The target was a GAF domain-containing protein from Planctomycetota, possibly just one domain of it.

Target sequence: MVTSLEKTAVLTPEELADLTSTERDTAVLLSKIVSTVGNHFRTDVCSLYLLNSSTNELVLSATVGLRQDAIGKVRMRPGEGLVGLTAHKQQPVAVKNAPTHPEFKYFPEAGEDRFMSFLGVPVFDSGRFCGVLVVQTIEPREFSQEAVDTLAQAAEMIGPLVNGLVGPS

Starting minibinder: SNFGFMFLLYLYLLLALAGPKDRERAIEEVSREVAEEEGLSEEEREELKERIRENYEEIVEEMREILKKIFSQ

The two are predicted to dock like this:
């Protein structure tokens, strides 16, 4: 009787805290996170670029849809390409037709030559810029304000957990 | 390091970003991930799925509050 009532309770704080102690591989978890975000937006690409503060470079750190062997290799500075533009403005950048955008820069190492649309948002850890979260599609797409806000909210939750992940240890 | 919270963030995003027609898939994915990490039996996994289904919004908010503790000044 009493025990059956306990089986209907929500996850307890102790059960949720146990989840935070997992020893999973960081790269695997980042891959799962960007895949989850990309699936929500039904985009062909979702990528996370992290700032290496010692070199002032944004480094491709996780992706679904770009080449996996480009992780760690694709790098750009703030202001360079649409990712760098997002980093420079520290505001969302949404482009329906990326190749016609004046700030567009092609990165062949990533295999980005087929993507028409781009939505990038800055990633912050307690107000400190630490990266750019990007979704892209092969077909042209306009991103609603709701889509922009949702991607920004995901980035807000991601930032504190990934800041400092690239660069000197 | 905050790396231990990254798994919780992943589970949170699975549930929080799911639209109404994707909720059952999100519940299935979260229950599978938790069962793998915690070594849950099939019965325990089904019980977890029922708890998430019955208390979906409440569980999402609890996950969010735990993650926000990391973000506090």
């Amino acid at each position: 009787m009493v025990t059956s009532l306990e089986k209907t309770a929500v996850l307890t704080p102790e059960e949720l805290a146990d989840l935070t102690s997992t020893e999973r591989d960081t790269a695997v978890l980042l891959s799962k996170i960007v895949s989850t975000v990309g699936n929500h937006f039904r985009t062909d690409v979702c990528s996370l670029y992290l700032l290496n503060s010692s070199t002032n470079e944004l480094v491709l750190s996780a992706t679904v849809g770009l080449r996996q062997d480009a992780i760690g290799k694709v790098r750009m500075r703030p202001g360079e390409g649409l990712v760098g533009l997002t980093a420079h403005k520290q505001q969302p950048v949404a482009v329906k037709n990326a190749p016609t955008h004046p700030e567009f820069k092609y990165f062949p190492e990533a295999g980005e030559d087929r993507f028409m649309s781009f939505l990038g948002v800055p990633v912050f850890d307690s107000g400190r810029f630490c990266g750019v979260l990007v979704v892209q599609t092969i077909e042209p797409r306009e991103f609603s304000q709701e889509a922009v806000d949702t991607l920004a909210q995901a980035a807000e939750m991601i930032g504190p957990l990934v800041n400092g992940l690239v660069g000197p240890s | 390091s905050n790396f231990g919270f990254m798994f919780l963030l992943y589970l949170y995003l699975l549930l929080a970003l799911a639209g109404p027609k994707d909720r059952e898939r999100a519940i299935e994915e979260v229950s599978r991930e938790v069962a793998e990490e915690e070594g849950l039996s099939e019965e325990e996994r089904e019980e977890l799925k029922e708890r998430i289904r019955e208390n979906y919004e409440e569980i999402v908010e609890e996950m969010r509050e735990i993650l926000k503790k990391i973000f506090s000044q």

All structures and effects reported here were computed, not measured, and rest on how well a model rated each predicted interface.

## Round 1: N2F and Y10W

In the binder's first helix, Asn2 hydrogen-bonded to the backbone of target Pro160 and touched Leu161, while Tyr10 lay against target Lys32. The calculation strongly disfavored replacing them with phenylalanine and tryptophan. Phe2 met target Leu161 and Leu165 but could not supply the hydrogen bond. Trp10 added contacts with target Ile33 and Thr36, while binder Glu33 lost its salt bridge to Lys32. Either change could have been responsible.

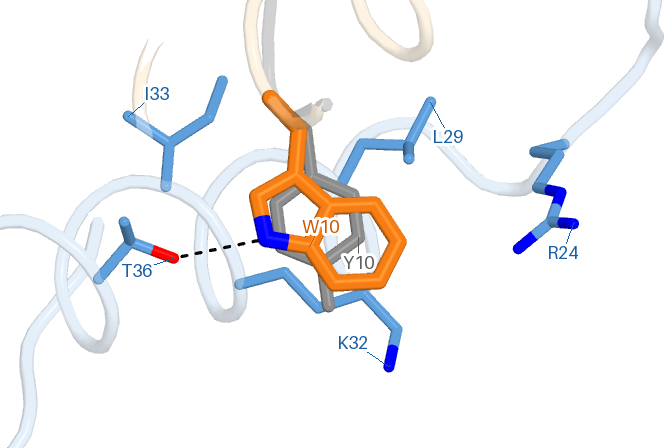
Y10W near target Lys32, Ile33 and Thr36, with the old side chain gray, the new one orange and target residues blue. Throughout, dashed lines are the polar contacts of just the one model drawn; the text follows the consensus of the predictions, so the two can differ.

## Round 2: F7W

Binder Phe7, also in helix 1, rested against target Leu19, Arg24 and Leu29. With tryptophan there, the design was expected to be a weaker binder. The larger ring found no new partners and binder Met6 traded target Ile33 for Leu161, so the bulk may have disturbed neighboring packing.

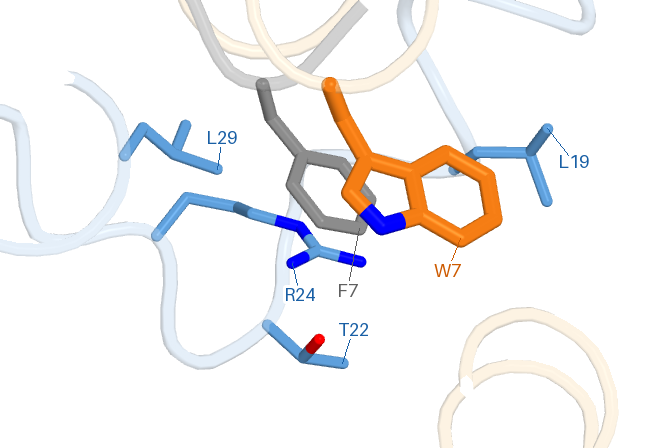
F7W beside target Leu19, Arg24 and Leu29.

## Round 3: G4S and Y12M

In helix 1, Gly4 only grazed target Thr20, Ser21 and Thr22, and Tyr12 contacted target Met157. This pair of changes was heavily disfavored. The model could not place the variant reliably, leaving no contacts to interpret and no way to separate the changes.

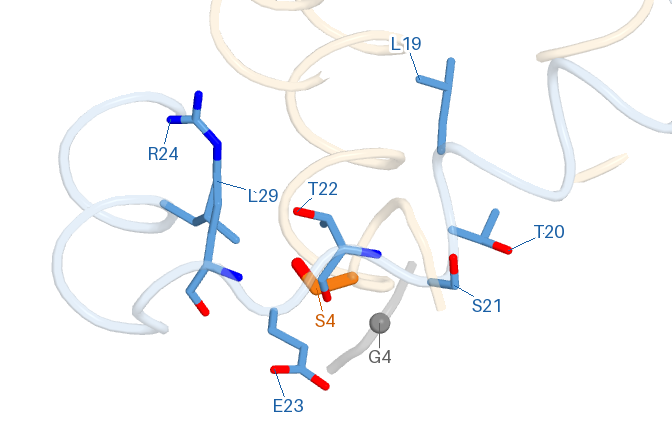
G4S overlaid on the earlier pose, near target Thr20, Ser21 and Thr22.

## Round 4: R51K

Arg51, in the binder's third helix, brushed target Lys7. The lysine variant was expected to bind more weakly. The binder repositioned, with Lys51 against target Leu5 and binder Leu9 separated from target Ile33. The charge was conserved, and the contacts offered no clear explanation.

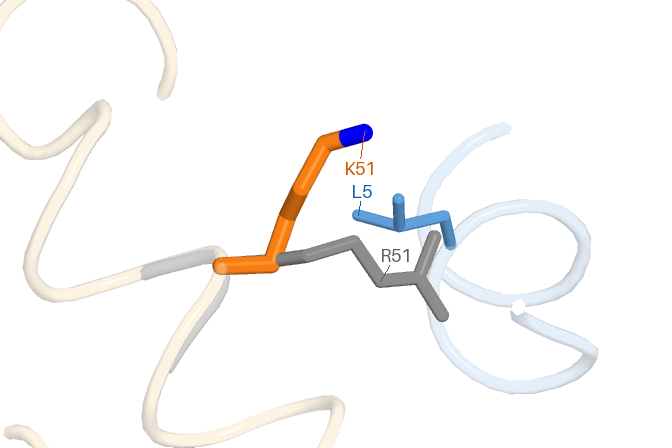
R51K near target Leu5, with the old binder superimposed on the new pose.

## Round 5: M6N

Met6 reached from helix 1 to target Thr26, Leu29, Leu30 and Ile33. Asparagine gave what was expected to be a far weaker binder. No dependable binding arrangement emerged, probably because a short polar amide suited this largely hydrophobic patch poorly.

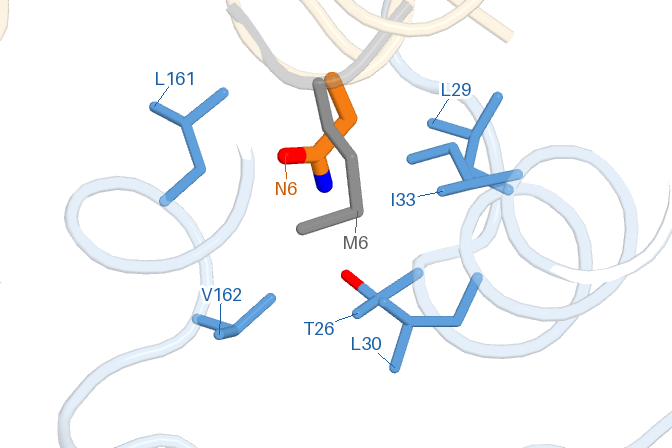
M6N modelled on the earlier pose, among target Thr26, Leu29, Leu30 and Ile33.

## Round 6: Y10L

Binder Tyr10, the neighbor of target Lys32, became leucine. The calculation disfavored this by a wide margin. Leu10 still reached Lys32, but the binder moved and its Phe3 left target Leu165. A flat aromatic ring may have supported the long lysine side chain better.

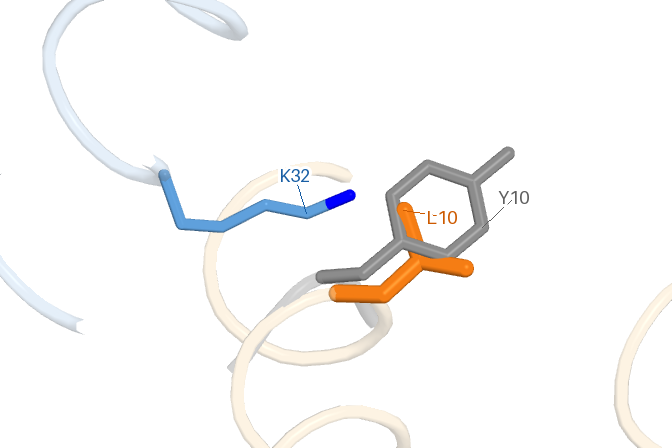
Y10L beside target Lys32, with the old binder superimposed on the new pose.

## Round 7: F5W

Phe5 in helix 1 leaned on target Leu161. Enlarging it to tryptophan made predicted binding much weaker. Trp5 touched target Pro160 as well, but binder Met6 lost target Ile33. As in round 2, a bigger ring may have unsettled the helix.

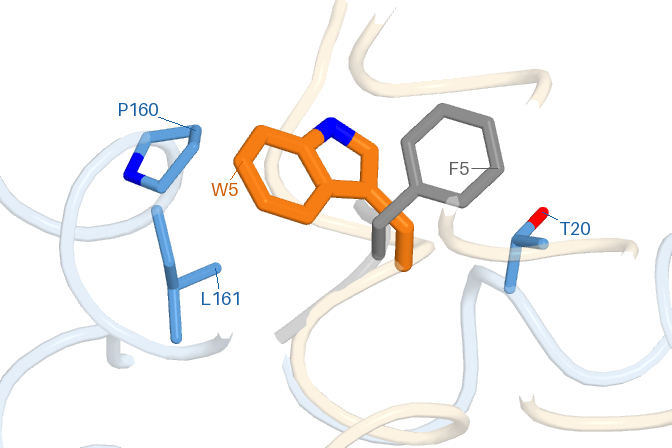
F5W next to target Pro160 and Leu161.

## Round 8: Y10L and F71M

The leucine substitution at binder Tyr10, beside target Lys32, was combined with methionine at Phe71, which contacted target Met157 and Pro160 from helix 3. The combination was disfavored relative to the starting design, still the current lead. Leu10 touched target Lys32 and Ile33, and Met71 kept the phenylalanine's partners. Round 6 made the loss of tyrosine the likelier cause.

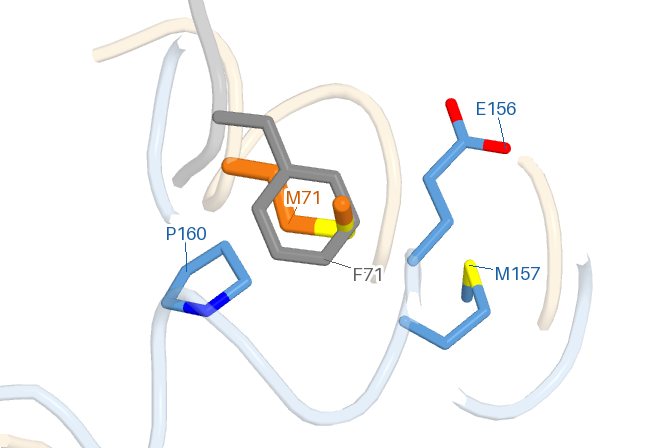
F71M, from the double variant, near target Glu156, Met157 and Pro160.

## Round 9: F71M

This time only binder Phe71, against target Met157 and Pro160, was changed. The variant was expected to be a stronger binder and became the current lead. Met71 retained both partners as the binder resettled: its Phe3 moved from target Leu165 to Leu19 and Leu29, and its Met6 from Ile33 to Leu161. A flexible hydrophobic chain may have allowed a better fit than the rigid ring.

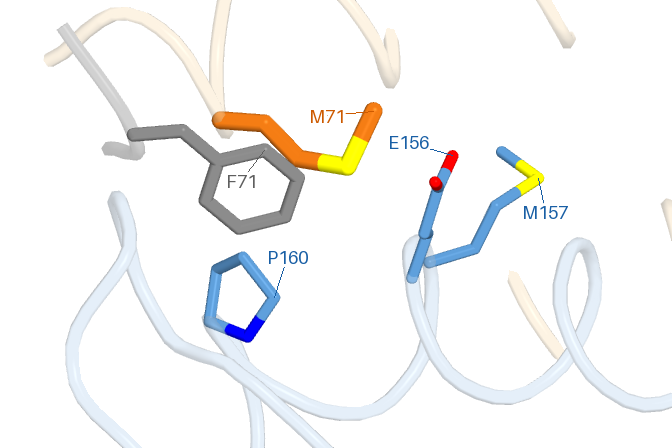
F71M alone, beside target Glu156, Met157 and Pro160.

## Round 10: M6L

In the current lead, Met6 touched target Thr26, Leu29, Leu30 and Leu161. The calculation rated leucine about equal, and methionine stayed. In a somewhat different pose, Leu6 lost Thr26 but kept the target leucines. Together with round 5, this suggested that hydrophobic character mattered more than exact shape.

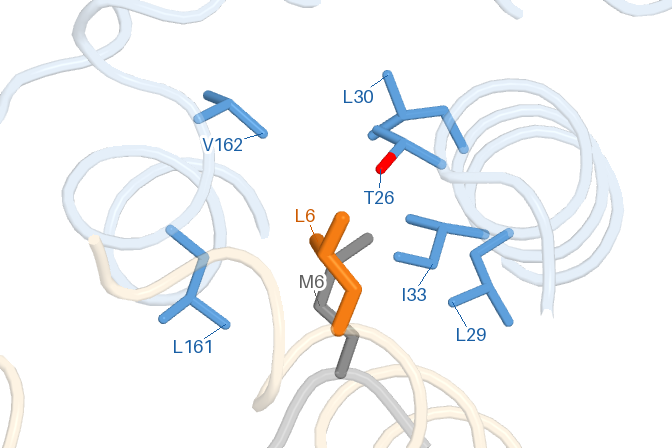
M6L among target Thr26, Leu29, Leu30 and Leu161.

## Round 11: F7Y

Binder Phe7 now contacted target Leu29. Adding a hydroxyl to its ring was strongly disfavored. Tyr7 also reached target Leu19, but the binder shifted and its Glu62 lost hold of target Ser4. Since tryptophan had also fared poorly, the site probably preferred a ring with no added bulk or polar group.

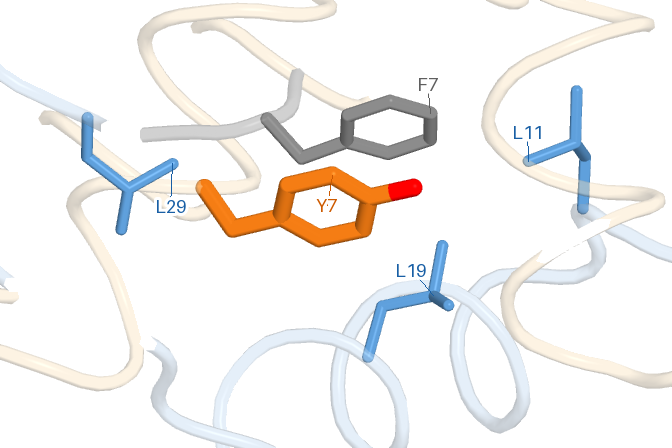
F7Y near target Leu11, Leu19 and Leu29.

## Round 12: S1D and M71L

The binder's N-terminal Ser1 hydrogen-bonded to the backbone of target Thr20 and Thr22, while Met71 met target Met157 and Pro160. With both changed, a weaker binder was expected. Asp1 made no lasting contact, whereas Leu71 kept the methionine's partners. The missing hydrogen bonds were a plausible cause, though neither change was tried alone.

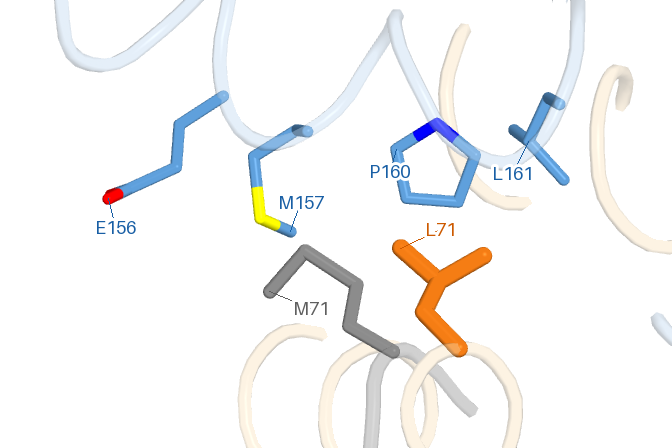
M71L beside target Glu156, Met157 and Pro160.

## Round 13: E62S

From helix 3, Glu62 touched target Thr3, Ser4 and Leu5 and hydrogen-bonded to the backbone of Ser4 and Leu5. Serine was disfavored by the calculation. The binder moved, leaving Ser62 only skimming target Pro13 and Leu16. Releasing the target's N-terminus may have carried a cost that nothing else in this variant offset.

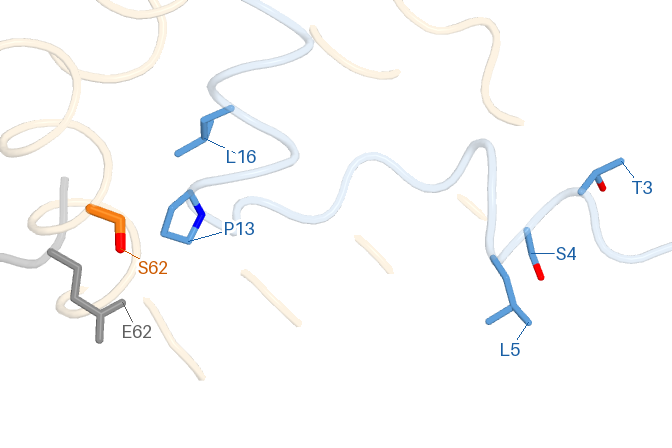
E62S with target Thr3, Ser4, Leu5, Pro13 and Leu16.

## Round 14: F3S and E62A

Phe3 in helix 1 contacted target Leu19, Arg24, Thr26 and Leu29, and binder Glu62 still held the target's N-terminus. The calculation favored shrinking both, and this variant became the current lead, retaining F71M. Ser3 touched target Arg24 and hydrogen-bonded to its backbone, while Ala62 hardly reached target Leu16. In the adjusted pose, binder Phe7, Leu8 and Leu48 gained target Arg24, Thr20 and Leu11, respectively.

Serine may have suited the target's polar loop, and alanine generally stabilizes helices better than serine does. Neither change could be credited alone, but Glu62's hydrogen bonds appeared dispensable in this combination.

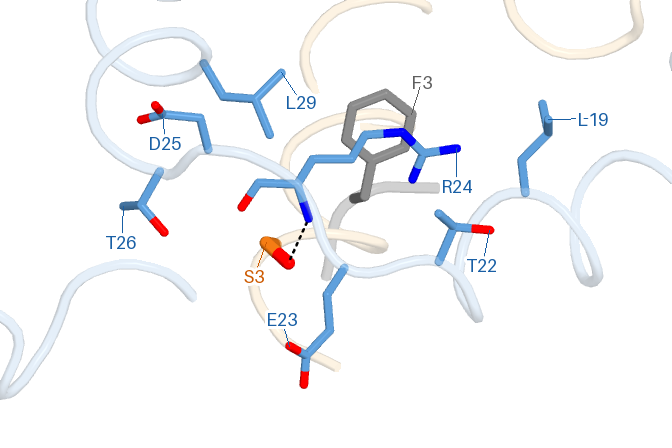
F3S near target Leu19, Arg24, Thr26 and Leu29.

## Round 15: L14I

Leu14 in helix 1 sat against target Thr36. With isoleucine, predicted binding was essentially unchanged, and the current lead was kept. Ile14 made only glancing contact with Thr36, suggesting that close packing there contributed little.

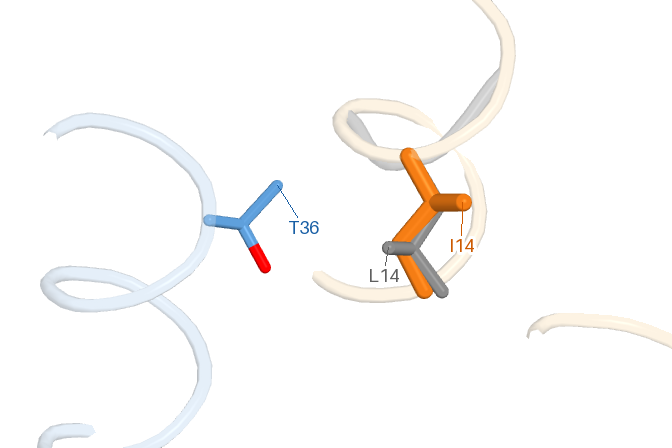
L14I beside target Thr36.

## Final design

The best design came from round 14 and carried F3S, E62A and F71M. Its interface was confidently predicted, and it was expected to be a stronger binder than the starting design.

Final sequence: SNSGFMFLLYLYLLLALAGPKDRERAIEEVSREVAEEEGLSEEEREELKERIRENYEEIVEAMREILKKIMSQ

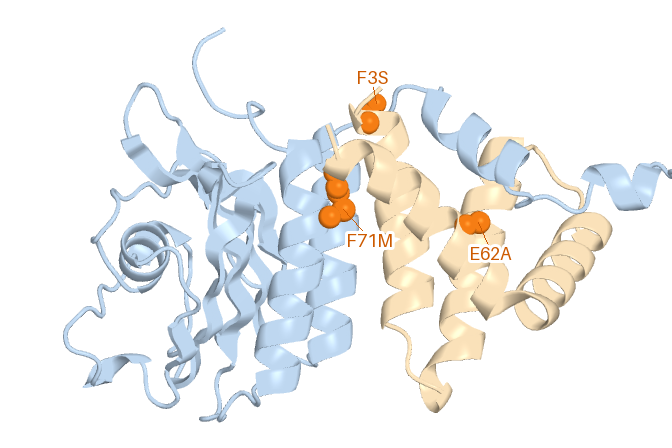
The final complex, with the target pale blue, the binder pale orange and side chains that differ from the start as orange spheres.

The predictions favored a hydrophobic first helix laid along target Leu29, Leu30, Ile33, Met157 and Leu161. On the binder, they preferred phenylalanine at positions 5 and 7, methionine or leucine at 6, and tyrosine at 10, while position 14 accepted leucine or isoleucine. Flexible methionine was favored over phenylalanine at 71, facing target Met157, and Ser3 and Ala62 were favored as a pair.

The final model also relied on contacts never tested directly. Binder Leu9 and Leu17 extended the hydrophobic face, helix 3 covered target Leu11 and Leu16, and binder Glu33 and Glu37 formed salt bridges with target Lys32 and Arg24, respectively.

The calculation argued against larger rings at binder positions 5 and 7, a polar side chain at 6, leucine at 10, and R51K or E62S alone. Extra contacts from a bigger side chain were not enough to make a design favored.